# Reshaping a minibinder for a DUF1232 protein

The starting design is a 91-residue minibinder with three helices, and modelling cannot place it reliably on its target, a DUF1232 domain-containing protein from Bacillota. Every structure and outcome here is computed, not measured.

Target sequence: MNDESKYEKHYSDDGFWKKLKKVAIAAGLKVVYSGLTLYYALESPKTDAKSKAIIYGALGYLIFPIDAIPDAIPVIGYADDLGVLLFAAGRVAMSIDSVVKQKAKDKLVDFFGESAINQNEIDEVNKQIDGDET

Starting binder: NLVEEVEELLEEVEELIEEGEEEAEKVEDSGRFRSTLGILKSIRAGFKIFFEQIVEENGPRMPIELNILRKGLRRVIMILRILLAKIKAAQ

Predicted starting complex, target first:
């Protein structure tokens, strides 16, 4: 599991999960679930190099640490992060199968407890990923 | 035209990253700046592949997707300008 990419040093298991929890507080469940579907898609054998680049771009955009810019004044919010994540997920939808979606949901439950899960929000994200027009 | 706007934003991001890398070479302890620039390069690379796919598939008929890219790239440019100012101040 030691695929070395320029992103793996910045997305260690502990660091990534800490930042994702902070995103959940600031940006909401749909953003976190969408990010988790992208994260678990990296493990899928269906995910090619172009898809990995899209995923890393979207996840970097999502969890970009403002504190990595010395003395930066926070001027960037999370207001439209969901749009970026949903579009990235749609472009790699073939990699986001039922197994990936279940892993993302299980991790979401693990983080926040089953009572905190809003299935309607998860269904909305899955609909956007799959491109349904209902 | 939105395709031209996104293309110009991708070019501006690339130029700001290159400038940041050049200016970071003038900073004695540049490790955090270079690491941050690396993340921003990866964000741009993903957005560029996305843009190329949109243009290849049906660029003029995908205004929602192009607008998503435009908003994201404008945020990246804002971040890059802040970072560049900090790199120059650290020289």

Each variant mutates the baseline, meaning the best binder so far.

## G46L

Binder Gly46 sits in helix 2, with no reliable contacts to read. Does G46L reduce affinity for the target?

Yes, predicted affinity decreases, and glycine stays. The variant also lacks a dependable placement, so contacts cannot explain the loss.

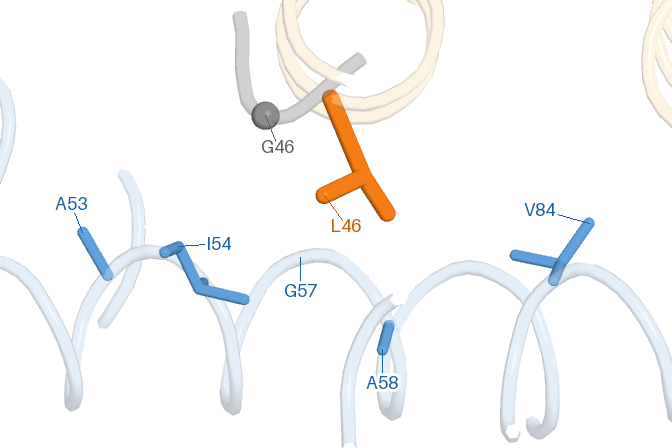
G46L near target Ile54, Gly57 and Val84, with the old residue gray, the new one orange and the target's residues blue. Dashes in these pictures mark polar contacts in a single prediction; some don't hold up in repeat predictions, and the text doesn't count them.

## R75K

Binder Arg75 lies in helix 3, its partners likewise uncertain. Does R75K improve binding, or is it a liability?

It greatly improves predicted binding and becomes the baseline. The binder now docks convincingly, with Lys75 lying against target Ile76, hydrogen bonding to the Gly77 backbone and forming a salt bridge with Asp81. Since the charge is unchanged, lysine's slimmer tip probably fits this site better.

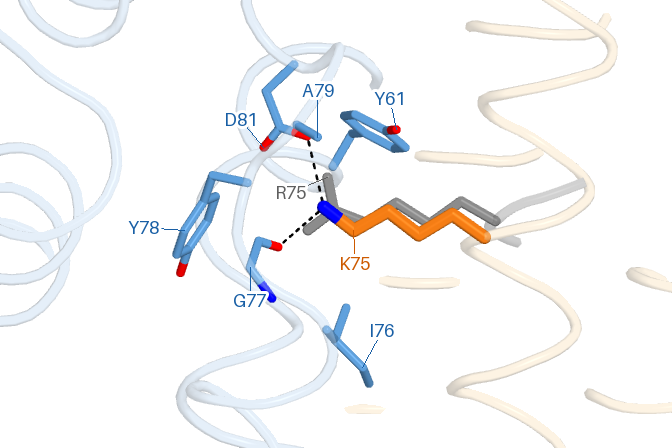
R75K beside target Ile76, Gly77 and Asp81.

## F50I

In helix 2, binder Phe50 touches target Ile54, Phe87, Ala88 and Arg91. Would ordering F50I give me a better binder than I have now?

Yes, the prediction is a better binder, and F50I is kept. Ile50 holds the same partners, while binder Leu69 gains target Phe87 and binder Ile79 loses target Ile76. A smaller aliphatic group may let the helices settle more comfortably.

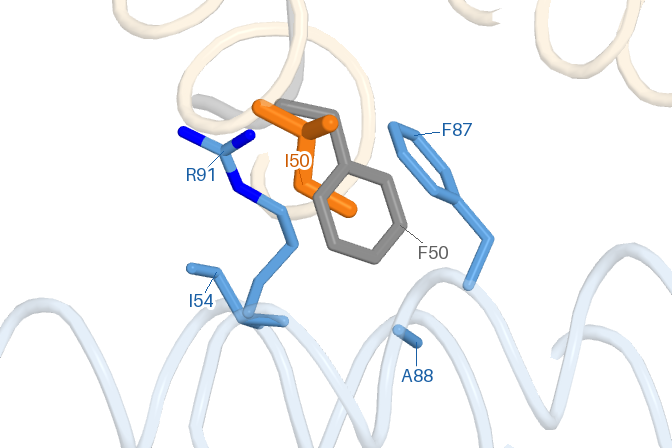
F50I among target Ile54, Phe87, Ala88 and Arg91.

## F47V

Binder Phe47, in helix 2, rests against target Tyr61 and Val84. Does F47V reduce affinity?

Yes, computed affinity falls sharply, so Phe47 stays. The binder no longer has a reliable placement. Valine is probably too short to fill this hydrophobic site.

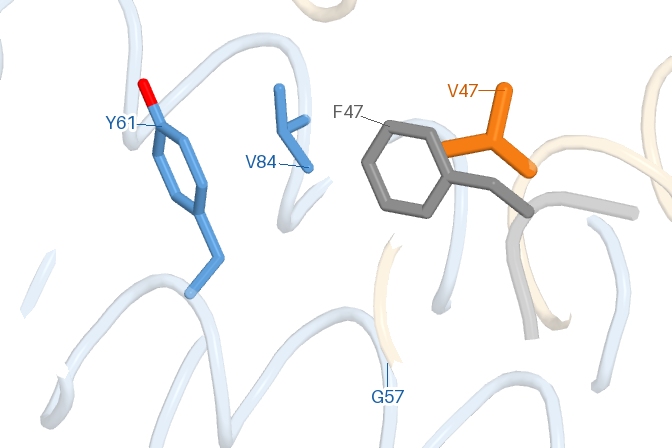
F47V near target Gly57, Tyr61 and Val84.

## E65K

Binder Glu65, in helix 3, leans on target Phe87. Does E65K help binding or hurt it?

Neither; it is predicted to be neutral and is set aside. Lys65 still touches target Phe87 but sits near the like charge of Arg91. Binder Ile39 gains target Phe64, and binder Ile50 loses target Ala88. Flexible side chains may soften the repulsion.

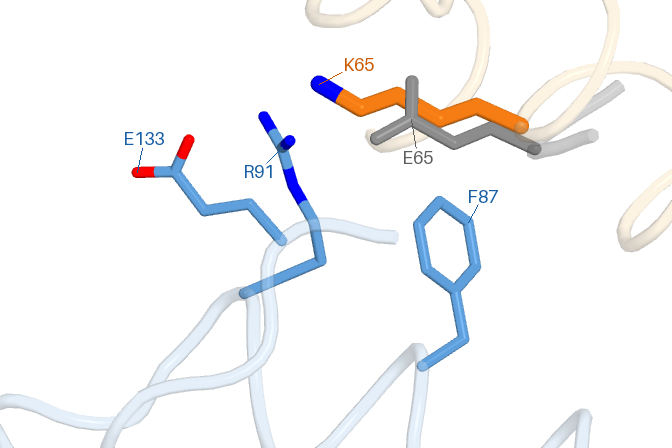
E65K near target Phe87 and Arg91.

## L40A

Binder Leu40, in helix 2, contacts target Phe64. Would ordering L40A give me a better binder?

No, an equivalent one is expected, and Leu40 remains. Alanine still reaches target Phe64, and binder Thr36 and Ile39 join it there, perhaps compensating for the lost bulk.

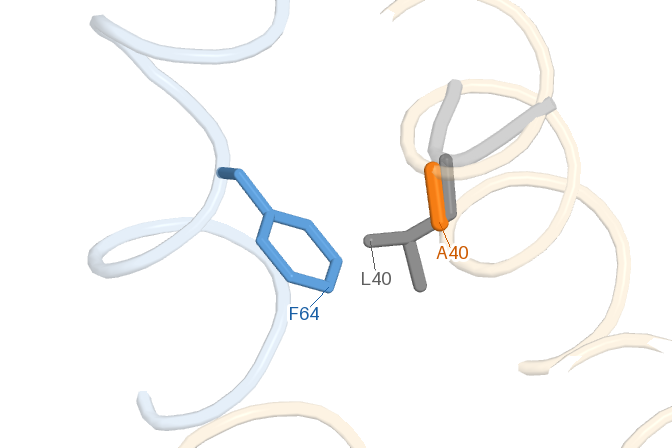
L40A beside target Phe64.

## I50M/I54A

In helix 2, binder Ile50 touches target Ile54, Phe87, Ala88 and Arg91, while the binder's own Ile54 meets target Phe87. Does I50M/I54A reduce affinity?

No, modelled affinity increases, and both mutations enter the baseline. Met50 keeps those partners except Arg91, and Ala54 only grazes target Phe87 and Arg91. Binder Glu65 gains a salt bridge to that arginine as binder Gln53 loses its hydrogen bond to it. Binder Ile68 trades target Phe87 for Gly83, and binder Lys75 reaches target Tyr61. A flexible chain beside a smaller neighbor may improve the fit, but neither mutation can be credited alone.

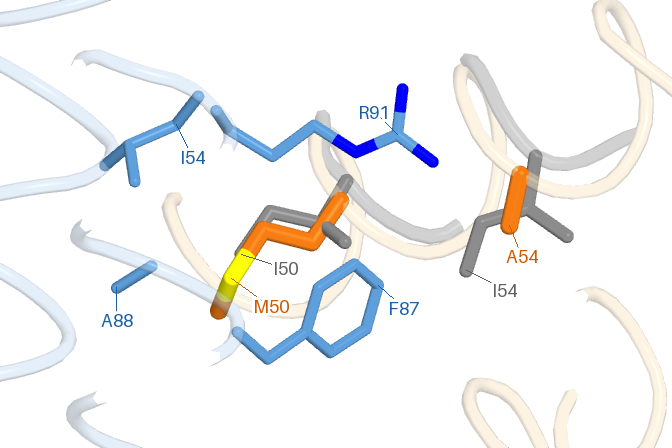
I50M/I54A facing target Ile54, Phe87, Ala88 and Arg91.

## Q53L

Binder Gln53, in helix 2, lies along target Arg91. Does Q53L improve binding, or is it a liability?

Neither; the computed effect is neutral, so Gln53 stays. Leucine touches the same arginine, suggesting that this contact needs no polar group.

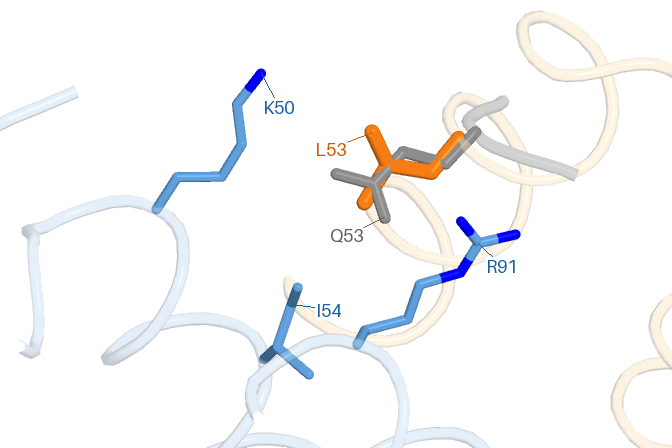
Q53L near target Lys50, Ile54 and Arg91.

## I43M/M50V

On helix 2, binder Ile43 covers target Gly60, Tyr61 and Phe64, and binder Met50 meets target Ile54, Phe87 and Ala88. Would I43M/M50V give me a better binder?

No, a far worse one is predicted, and both mutations are dropped. Met43 adds target Gly57, while Val50 loses target Ala88. Binder Phe47, Ile68 and Val76 part from target Val84, Gly83 and Phe64, respectively. Methionine may crowd the target helix, or valine may underfill its site; this variant cannot separate the two.

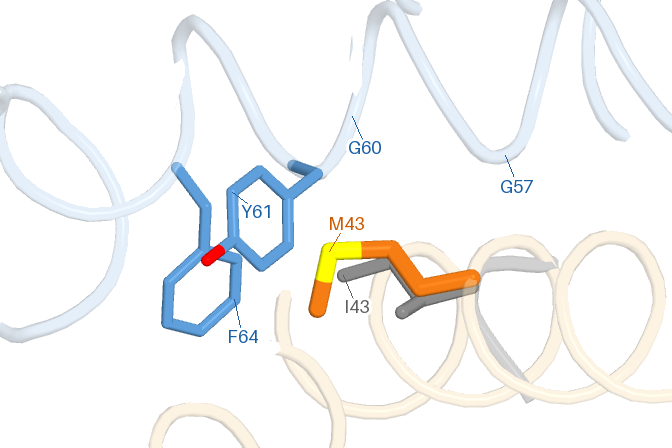
I43M against target Gly57, Gly60, Tyr61 and Phe64.

## F47Y/R61W

Binder Phe47 touches target Tyr61 and Val84, whereas binder Arg61, in helix 3, has no consistent target partner. Does F47Y/R61W reduce affinity?

Yes, predicted affinity drops steeply, and the baseline stands. Tyr47 retains the ring's partners and Trp61 finds none, but binder Ile43 and Val76 both lose target Phe64. Burying a hydroxyl among hydrophobic groups could be costly, although the tryptophan may also contribute.

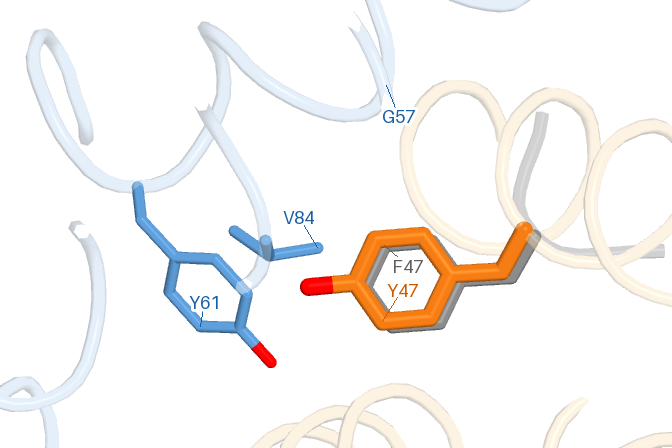
F47Y near target Gly57, Tyr61 and Val84.

## E65Q

Binder Glu65 now touches target Phe87 and pairs with the charge of Arg91. Is E65Q an improvement or a liability?

Neither; it is neutral in the model, and Glu65 stays. Glutamine keeps the Phe87 contact and hydrogen bonds to Arg91, apparently an adequate substitute for the salt bridge.

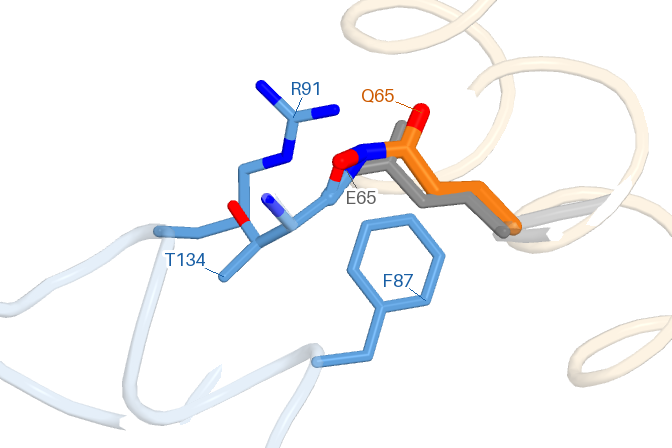
E65Q beside target Phe87 and Arg91.

## F47M

Binder Phe47 spans target Tyr61 and Val84. Would ordering F47M give me a better binder?

No, the prediction is an equivalent binder, so Phe47 remains. Methionine reaches both partners, although binder Lys75 loses target Tyr61. Alongside the valine and tyrosine variants, this suggests that nonpolar reach matters more than an aromatic ring.

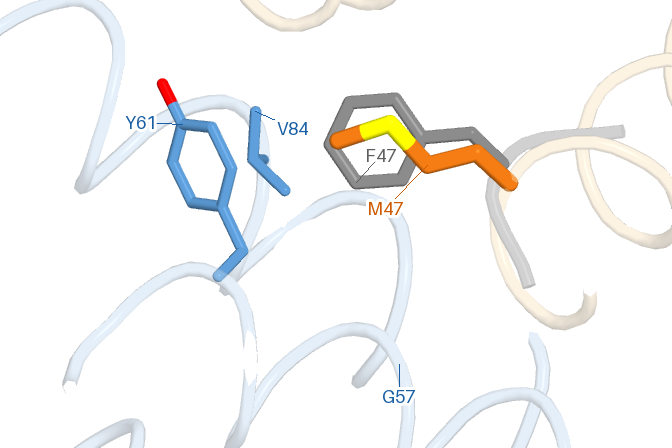
F47M near target Gly57, Tyr61 and Val84.

## L83S

Binder Leu83, late in helix 3, touches target Ala68. Does L83S reduce affinity?

No, computed affinity seems steady, and the baseline is unchanged. Serine only brushes Ala68, while binder Arg32 and Ile39 pick up target Pro70 and Phe64, respectively. The leucine contact probably contributes little.

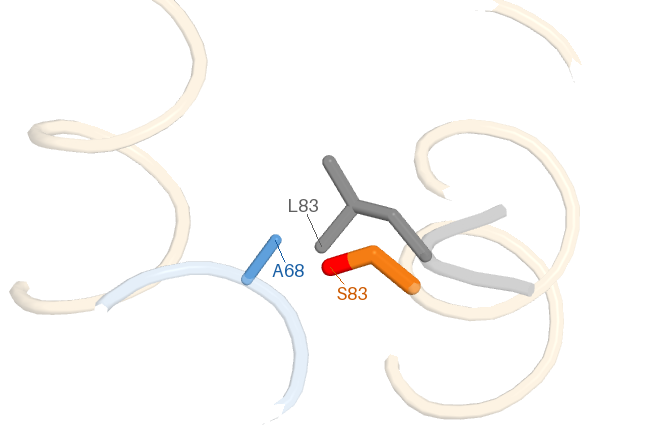
L83S beside target Ala68.

## E57V

Binder Glu57, in helix 2, forms a salt bridge with target Arg91. Does E57V improve binding or impair it?

Neither; predicted binding holds level, and Glu57 stays. Valine gives up the bridge and scarcely reaches the arginine. Binder Glu65 also pairs with it, which may make Glu57 dispensable.

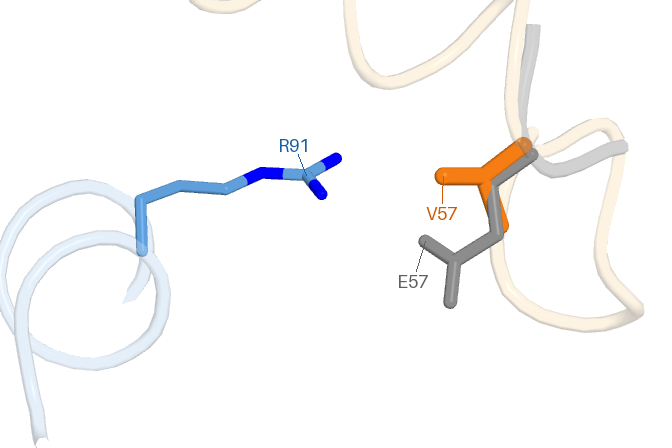
E57V beside target Arg91.

## N1S/L10F

Binder Asn1, at the chain's tip, and Leu10, in helix 1, make no lasting target contact. Would N1S/L10F give me a better binder?

No, an equivalent one is expected, and neither mutation is kept. The new residues do not engage the target either, which probably explains the result.

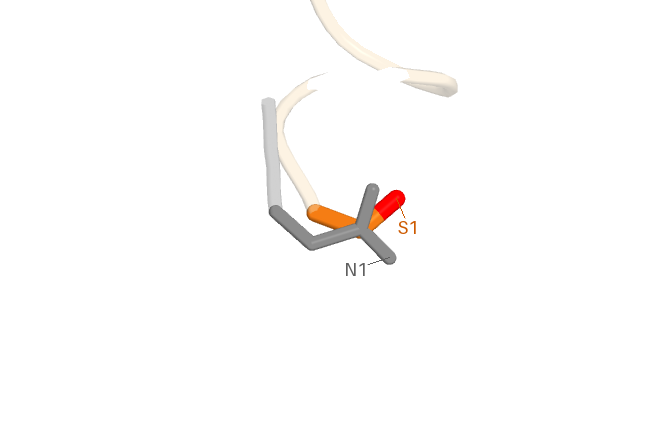
N1S, with no target residue near enough to draw.

## I43A/K75R

Binder Ile43 covers target Gly60, Tyr61 and Phe64. Binder Lys75 touches target Tyr61 and Ile76 and bonds with the Gly77 backbone and Asp81. Does I43A/K75R reduce affinity?

Yes, predicted affinity decreases, and the baseline stands. Ala43 reaches only target Tyr61. Arg75 keeps the polar bonds but loses target Ile76, and binder Glu65 loses its bridge to target Arg91. Poorer packing at either site could be responsible, and the earlier R75K result suggests that arginine plays a part.

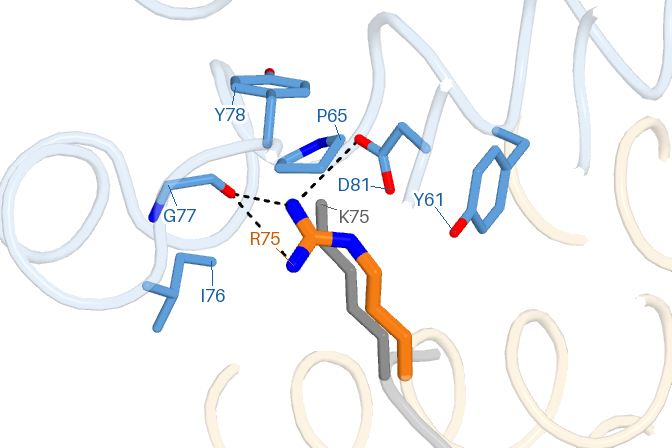
K75R near target Tyr61, Ile76, Gly77 and Asp81.

## R75K/F50M/I54A

The best design overall carries these mutations and is predicted to bind far better than the start, with a well-defined interface along helices 2 and 3.

Final binder: NLVEEVEELLEEVEELIEEGEEEAEKVEDSGRFRSTLGILKSIRAGFKIMFEQAVEENGPRMPIELNILRKGLRKVIMILRILLAKIKAAQ

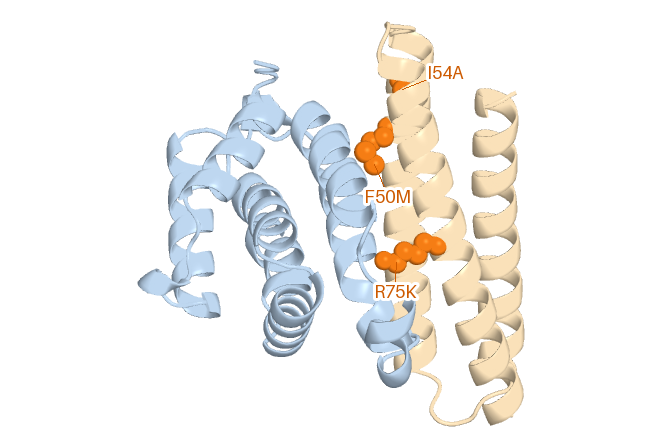
The final complex, with the target pale blue, the binder pale orange and side chains changed from the start as orange spheres.

## What this target wants

The predictions favor a hydrophobic face with a well-fitted polar anchor. That anchor is binder position 75, where lysine outperforms arginine against target Ile76, Gly77 and Asp81.

Binder position 47 prefers a long nonpolar side chain, phenylalanine or methionine, against target Tyr61 and Val84. Near target Phe87, isoleucine beats phenylalanine at binder position 50, and Met50 together with Ala54 does better still. Binder Ile43, over target Gly60, Tyr61 and Phe64, seems worth keeping, though it changes only alongside other mutations.

Binder positions 40, 53, 57, 65 and 83 tolerate the substitutions tried, and neither salt bridge to target Arg91 appears individually essential. The predictions argue against leucine at binder position 46 and valine at 47, and against the combinations I43M/M50V, F47Y/R61W and I43A/K75R.